Reading a minibinder's interface with MLP-like protein 43

This site poses a problem of polar chemistry. It offers an exposed strand edge beside a short helix, lined with histidines and charged side chains, so a binder must replace the water around these groups with partners that suit them at least as well. The target is MLP-like protein 43, from fabids, and the binder has 94 residues.

Target sequence, possibly one domain of the protein: MALSGKVEAEIEIQAPAAKFYNIFRKQLHHIPNISTERVHGAKVHEGDWENVGSVKHWDYTIEGKKTNAKEKIEAIDDDNKSITYSFFDGEISESYKSLRATLQVIDKENGAIVKWTYEYEKLKENIAAASPDSYLDLATMITKDIDAHLLKA

Starting binder: SSEAEEVAAAAIAAYAFIDEEYKNAVLVSASEEDDYYEYGVRYEGSDDEDDTLYFRIYEDNSVYAYNENVAYFAEPQENANGELYFAFYLEDDQ

The two are predicted to dock like this:
């Protein structure tokens, strides 16, 4: 397999696109309160929770292992309900030259489609940190937890 | 509720292990919502509203601690004496 690549998934959800997008856009700090088995906490490292250029430290479980990383908001496109993140520090910087995720939330007649795209460049073939597919799976599970949360409200 | 206040005290004490400024935190707000109680505290000596740390106490005694800078969730645990305690997972990689 090449060291650089892309993995992506589209998840059908029942919640409206605007409500789902608002979690990431304005209520990012609530994710540890929603996906409690996967995301344990976060701290603002630079800036704030929601603006471009802001950096957060996240504590989470992936591949059955507790770990942490920094996340920077690289771009926001509200018209297309899209946000791009980059991840670094900790185990990520030991395994990845770059790791980025793009969220896009697409309106449907009933509900929405949540699209996650991970673009990566590994430092080597056998990395210690979680694989790109594992990060995509984590994003998928968080997406389903958020959908369930929004439907209860 | 006195139960929710007791849970909040345990959670605040647990948070103080990871941020010692909150060791002697002062209660500055309390509210009751449909499915949780929320308590706001400030570390000793703070007069800045932006320093308030909120603790949501849910019916199952799980706790969500958050403000403009942090957001952490913990499940209640019990020690050998039946006393509730919490462990907030926070690793700060320098």

All structures here are predicted, and the outcomes are computed from them rather than measured.

At the start, binder Asn69, Ala71 and Phe73 make backbone hydrogen bonds with target Val44, Ala42 and His40, pairing strand with strand. Binder Tyr58 and Tyr64 meet the target's helix around Asn33. Each variant is built on the best design so far, the incumbent, and compared with it. Substitutions always refer to the binder.

Q: Binder Phe73, in the pairing strand, rests against target Thr36 and bonds to the His40 backbone. Does Phe73→Trp leave binding intact?

A: No, it is predicted to impair binding severely, and the variant has no reliable docked structure. The larger indole may not fit where the phenyl ring sits.

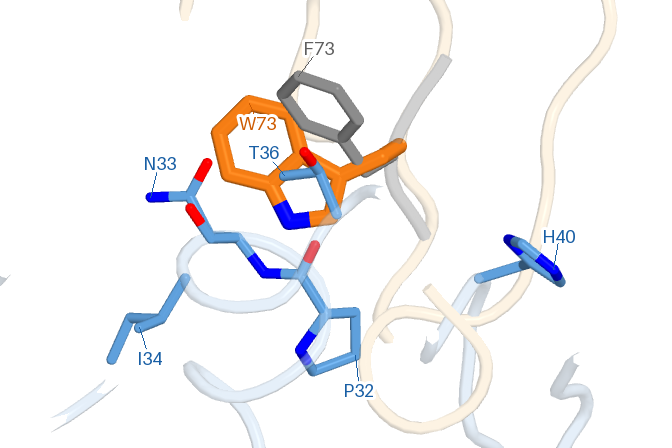
Phe73→Trp overlaid on the earlier pose near target Thr36 and His40, with the old side chain gray, the new one orange and target residues blue. The close-ups each come from a single predicted structure, whose polar contacts are dashed; the text follows the consensus of the predictions, so the two can differ.

Q: Binder Ala71, midway along that strand, touches target His29 and Trp49 and pairs with Ala42. Can I order Ala71→Leu without worrying about losing binding?

A: No, predicted binding drops sharply, and no convincing complex forms. There is probably room for a methyl group here, while leucine would push the paired backbones apart.

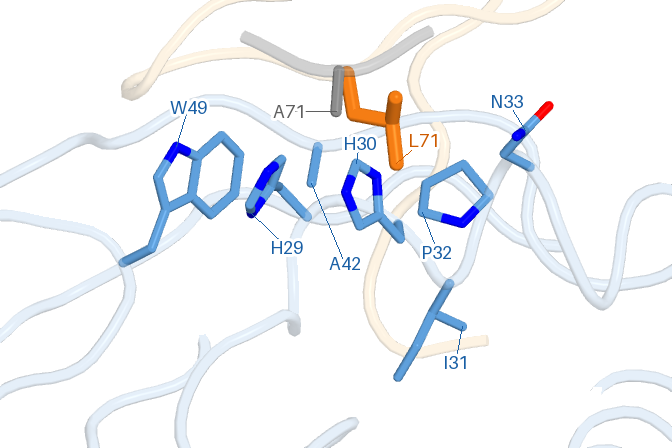
Ala71→Leu overlaid on the earlier pose, with target His29, Ala42 and Trp49.

Q: Binder Tyr64, in the neighbouring strand, lies against target His30 and Asn33 and hydrogen-bonds to His30 and the His29 backbone. Does Tyr64→Phe give better affinity than the incumbent has?

A: Yes, better predicted affinity, and it becomes the incumbent. Phe64 gives up both hydrogen bonds but still touches target His30 and Asn33. Perhaps those bonds did not repay the cost of stripping water from the hydroxyl.

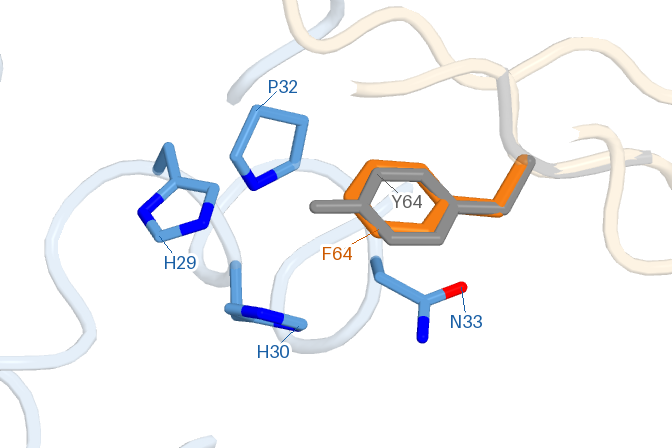
Tyr64→Phe beside target His29, His30 and Asn33.

Q: Binder Tyr66, a strand residue, has no lasting target contact, while Tyr89, in a loop, leans on target Asp59 and Lys66. How would you describe the impact of Tyr66→Trp/Tyr89→Arg?

A: Negative, the prediction says. Trp66 only grazes target His29. Arg89 hydrogen-bonds to target His40 but brings its positive charge close to target Lys66. Repulsion is a plausible cause, though the two substitutions cannot be separated.

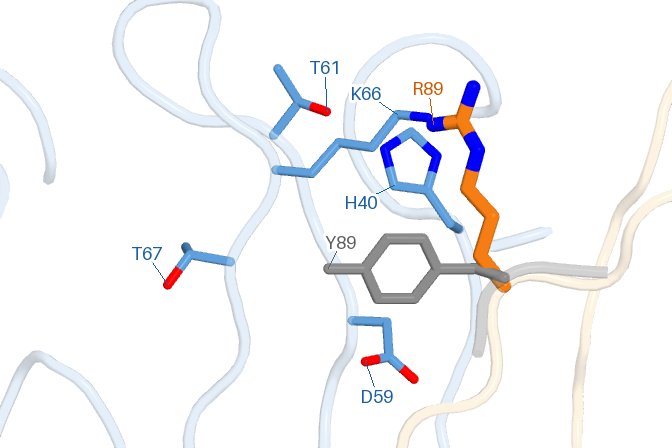
The Tyr89→Arg substitution with target His40, Asp59 and Lys66.

Q: Binder Asp92, in the loop near the chain's end, just brushes target Asn68. Is the Asp92→His variant going to bind worse?

A: No, it is expected to bind about equally, and the incumbent stays. His92 makes no persistent contact, and the aspartate apparently had little to lose.

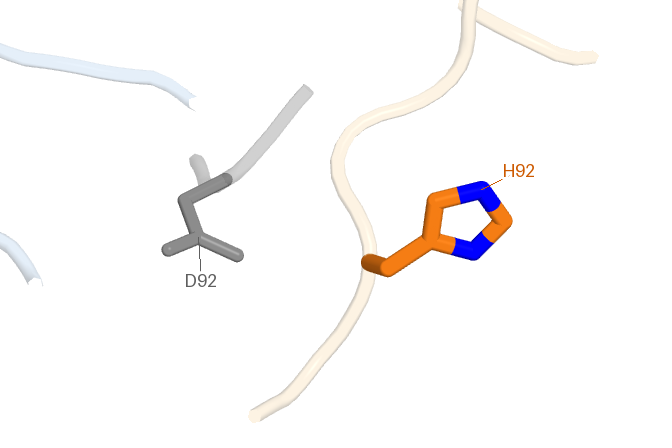
Asp92→His, with the old binder overlaid on the new pose and no target residue near enough to draw.

Q: In the incumbent, binder Phe73 sits against target Pro32 and Thr36. Does Phe73→Val leave binding intact?

A: No, it impairs modelled binding. Val73 keeps the backbone bond to target His40 and touches Pro32 and His40, but loses Thr36. Valine suits strands, yet seems a poor replacement for the ring's broad surface.

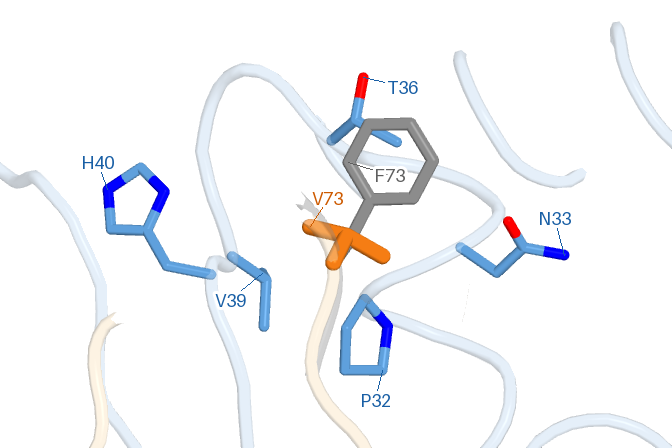
Phe73→Val among target Pro32, Thr36 and His40.

Q: Binder Glu68, in the loop before the pairing strand, bonds through its backbone to target Trp49, and binder Tyr89 lies on target Asp59 and Lys66. Can I order Glu68→Lys/Tyr89→Ala without worrying about losing binding?

A: Yes, predicted binding improves, and both substitutions are carried forward. Binder Lys68 keeps the backbone bond, Ala89 lightly touches target His40 and Asp59, and binder Val70 loses contact with target Lys43. These contacts do not explain the gain, and neither substitution can claim it alone.

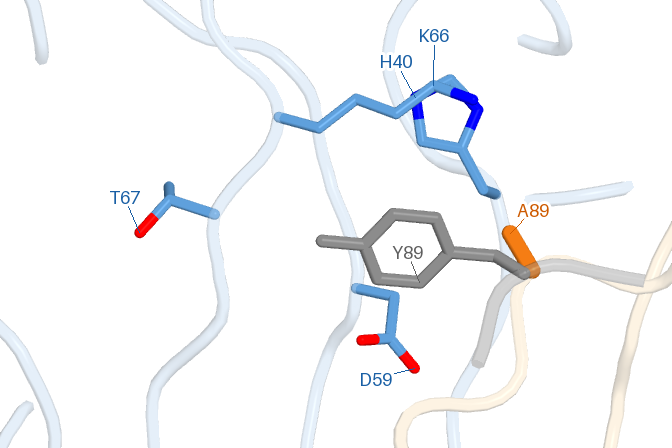
The Tyr89→Ala substitution near target His40, Asp59 and Lys66.

Q: Binder Asn69, at the end of that same loop, pairs with target Val44, and binder Ala71 tucks against target His29 and Trp49. Does Asn69→Arg/Ala71→Val give better affinity than the incumbent has?

A: No, far poorer computed affinity. Both backbone pairings survive, Arg69 presses on target Val44, and Val71 adds contacts with target Pro32 and Ala42. Despite small gains elsewhere, binder Tyr58 loses its bond to target Asn33, Phe64 leaves target His30, and Asn67 loses its bond to target Trp49. Extra bulk at 71 may lever the binder out of position, although arginine could contribute.

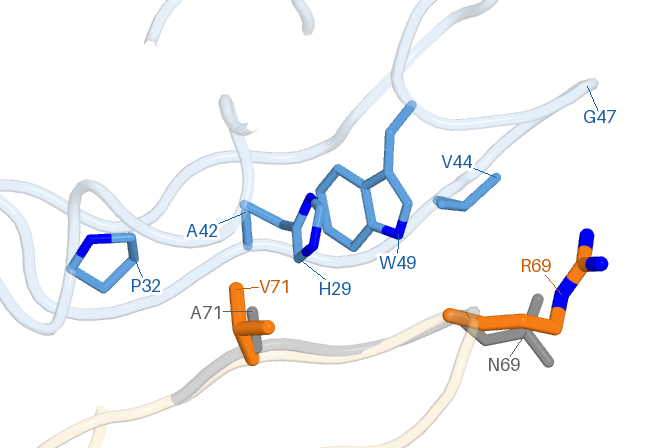
Asn69→Arg/Ala71→Val with target His29, Pro32, Ala42, Val44 and Trp49.

Q: Binder Asn69 holds target Val44 only from backbone to backbone. How would you describe the impact of Asn69→Tyr?

A: Negligible, by prediction, so it is not kept. Tyr69 makes the same bond and adds nothing, suggesting that the main chain does the work here.

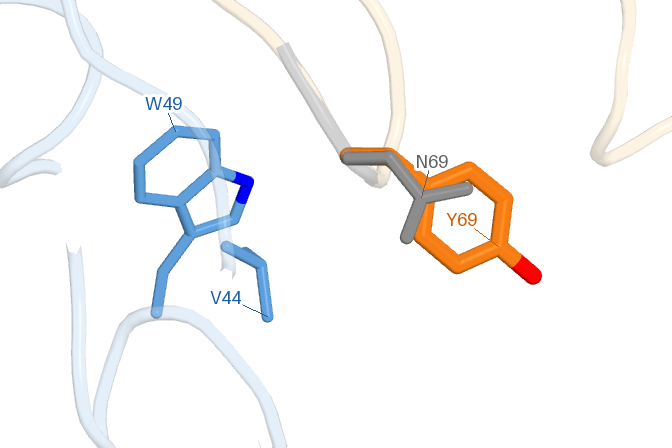
Asn69→Tyr near target Val44 and Trp49.

Q: Binder Tyr72, in the pairing strand, covers target His40, Gly41, Ala42 and Asp59 and hydrogen-bonds to Asp59. Is the Tyr72→Glu variant going to bind worse?

A: Yes, much worse in the prediction, which finds no dependable binding mode. Glutamate removes the broad ring and probably sets a negative charge near the target aspartate that tyrosine bonded to.

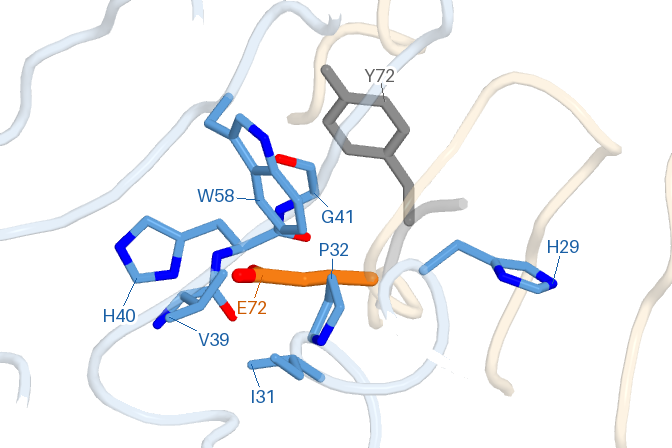
Tyr72→Glu overlaid on the earlier pose, with target Val39, His40 and Gly41.

Q: The methyl group of binder Ala71 nestles by target His29 and Trp49. Does Ala71→Asp leave binding intact?

A: No, modelled binding suffers badly, and the binder's placement becomes uncertain. Aspartate is both larger and charged, and this snug spot likely offers neither space nor water for it.

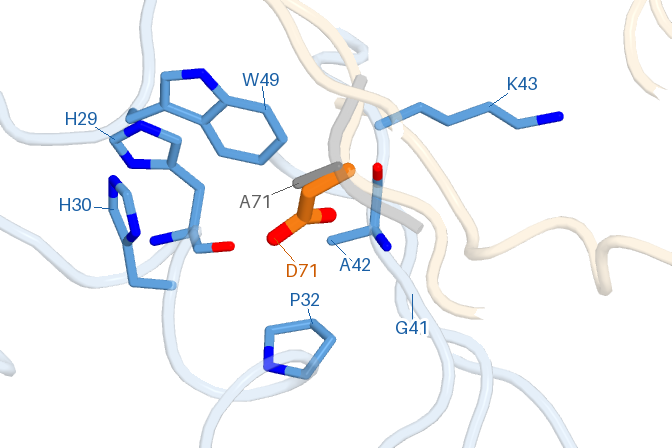
Ala71→Asp overlaid on the earlier pose, with target His29, Ala42 and Trp49.

Q: Binder Phe73 now touches target Asn33 and Thr36, and the binder's loop residue Leu90 rests on target Lys43. Can I order Phe73→Val/Leu90→Arg without worrying about losing binding?

A: No, expect a steep drop, with no trustworthy complex predicted. Valine already hurt on its own in an earlier incumbent. Arginine beside target Lys43 may add repulsion, but its share is unknown.

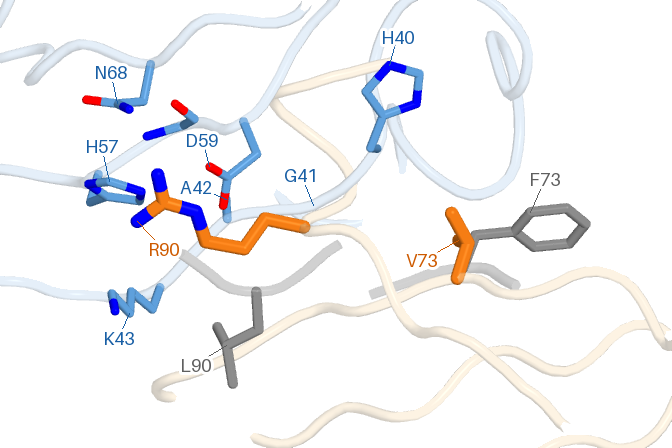
Phe73→Val/Leu90→Arg overlaid on the earlier pose, with target His40, Lys43, His57 and Asp59.

Q: Binder Phe73 still spans target Asn33 and Thr36. Does Phe73→Leu give better affinity than the incumbent has?

A: No, predicted affinity is much poorer. Leu73 retains target Thr36 and the His40 backbone bond but loses Asn33. That change looks modest for such a fall. Together with tryptophan and valine, it suggests that phenylalanine's size and flat shape both matter.

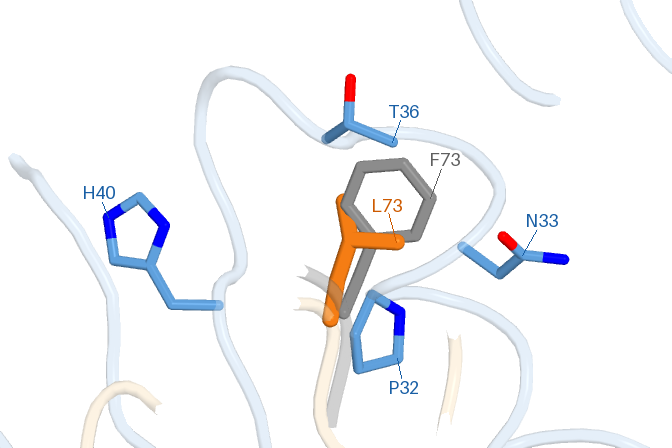
Phe73→Leu beside target Pro32, Asn33, Thr36 and His40.

Q: Binder Ala16, in the first helix, has no regular contact with the target. How would you describe the impact of Ala16→Ser?

A: Negligible in the model, and the incumbent stands. Ser16 makes no steady contact either, so its hydroxyl presumably has no bearing on the interface.

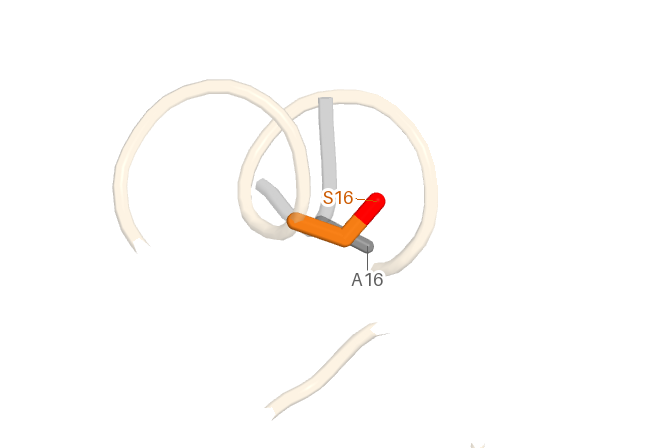
Ala16→Ser, with no target residue close enough to draw.

Q: Binder Asn67 ends the strand before the short loop, and its backbone hydrogen-bonds to target Trp49. Is the Asn67→Ala variant going to bind worse?

A: Yes, it is predicted to bind worse. Ala67 has no stable contact, and binder Ala71 slips off target Trp49, while binder Asn69 and Val70 gain contacts with target Val44 and Lys43. Alanine may be less comfortable than asparagine where the chain turns.

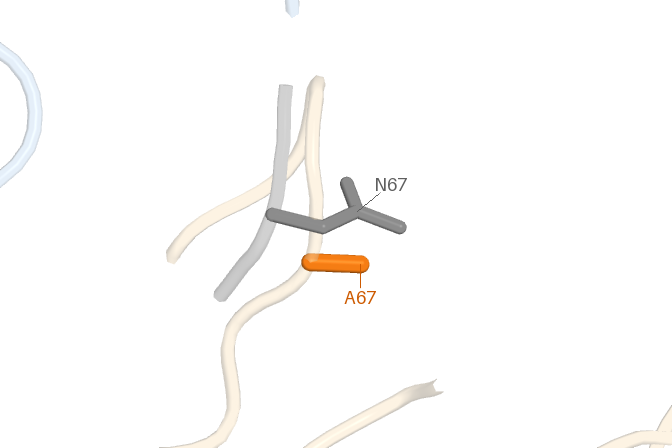
Asn67→Ala, with no target residue within drawing range.

Q: The incumbent retains binder Asn67 and its backbone bond to target Trp49. Does Asn67→Gly leave binding intact?

A: Yes, predicted binding even improves, making this the incumbent. The contacts shift much as with alanine, including loss of the Trp49 bond. In addition, binder Ala89 gains target Asp59 and Phe64 loses target His30. Contacts therefore hardly explain the opposite outcomes. The turn may need backbone angles that glycine adopts easily, asparagine tolerates and alanine resists.

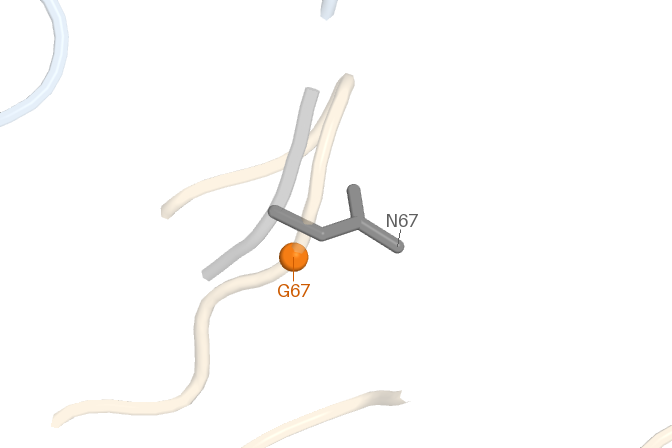
Asn67→Gly, with no target residue near enough to show.

Q: Binder Glu91, in the final loop, makes a backbone bond with target Lys43 and both touches and hydrogen-bonds to His57. Can I order Glu91→Thr without worrying about losing binding?

A: Yes, the model expects tighter binding, and the substitution is kept. Thr91 preserves the bonds to target Lys43 and His57, adds bonds to Asp59 and Asn68, and nestles against Asp59. Binder Asp93 now reaches target His45 and His57, and Ala89 trades target Asp59 for His40. A short, neutral hydrogen-bond donor probably lets the loop approach an aspartate that glutamate would repel.

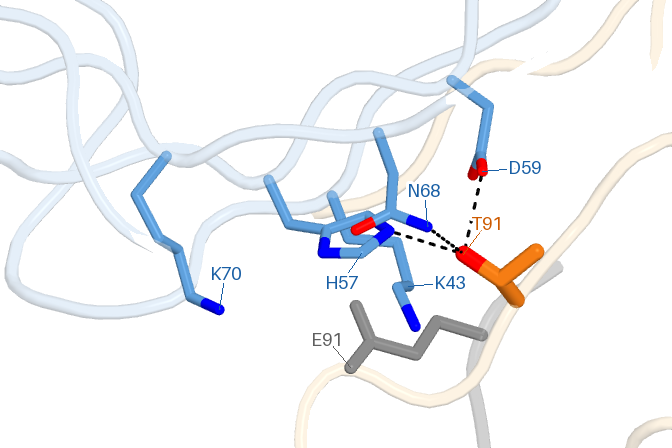
Glu91→Thr among target Lys43, His57, Asp59, Asn68 and Lys70.

Q: Binder Val70, in the pairing strand, lies against target Lys43. Does Val70→Lys give better affinity than the incumbent has?

A: No, computed affinity is far poorer, and no credible docking emerges. The substitution likely puts two positive charges together, and it also removes a branched residue that favors strand structure.

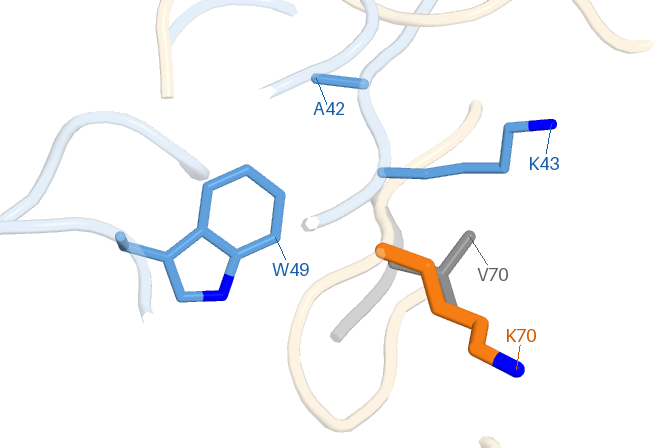
Val70→Lys overlaid on the earlier pose, with target Ala42, Lys43 and Trp49.

The best design overall carries Tyr64→Phe/Asn67→Gly/Glu68→Lys/Tyr89→Ala/Glu91→Thr. It is predicted to bind far better than the start, with a confidently modelled interface.

Final binder: SSEAEEVAAAAIAAYAFIDEEYKNAVLVSASEEDDYYEYGVRYEGSDDEDDTLYFRIYEDNSVFAYGKNVAYFAEPQENANGELYFAFALTDDQ

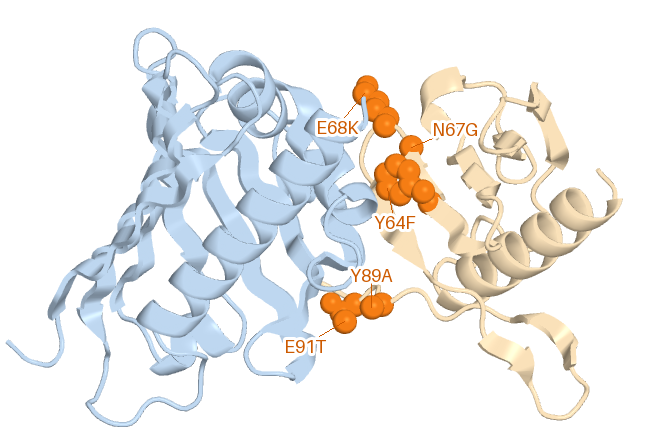
The final complex, with the target pale blue, the binder pale orange and side chains that differ from the start as orange spheres.

The predictions favor a binder whose positions 69 to 73 pair with the target edge from His40 to Val44. Along that stretch they favor valine at 70 against target Lys43, a small alanine at 71 by target His29, tyrosine at 72 to cover the strand and bond to target Asp59, and phenylalanine at 73 against target Thr36. Position 69 also accepts tyrosine.

Around this core, they favor phenylalanine at binder 64, which joins the untested Tyr58 against target Asn33, glycine at the turn at 67, and threonine at 91 among target His57, Asp59 and Asn68. Binder Lys68 and Ala89 are supported only as a pair. The changes to avoid, by these predictions, are bulk or charge at 71, tryptophan or aliphatic replacements at 73, alanine at 67, and like charges facing target Lys43, Asp59 and possibly Lys66.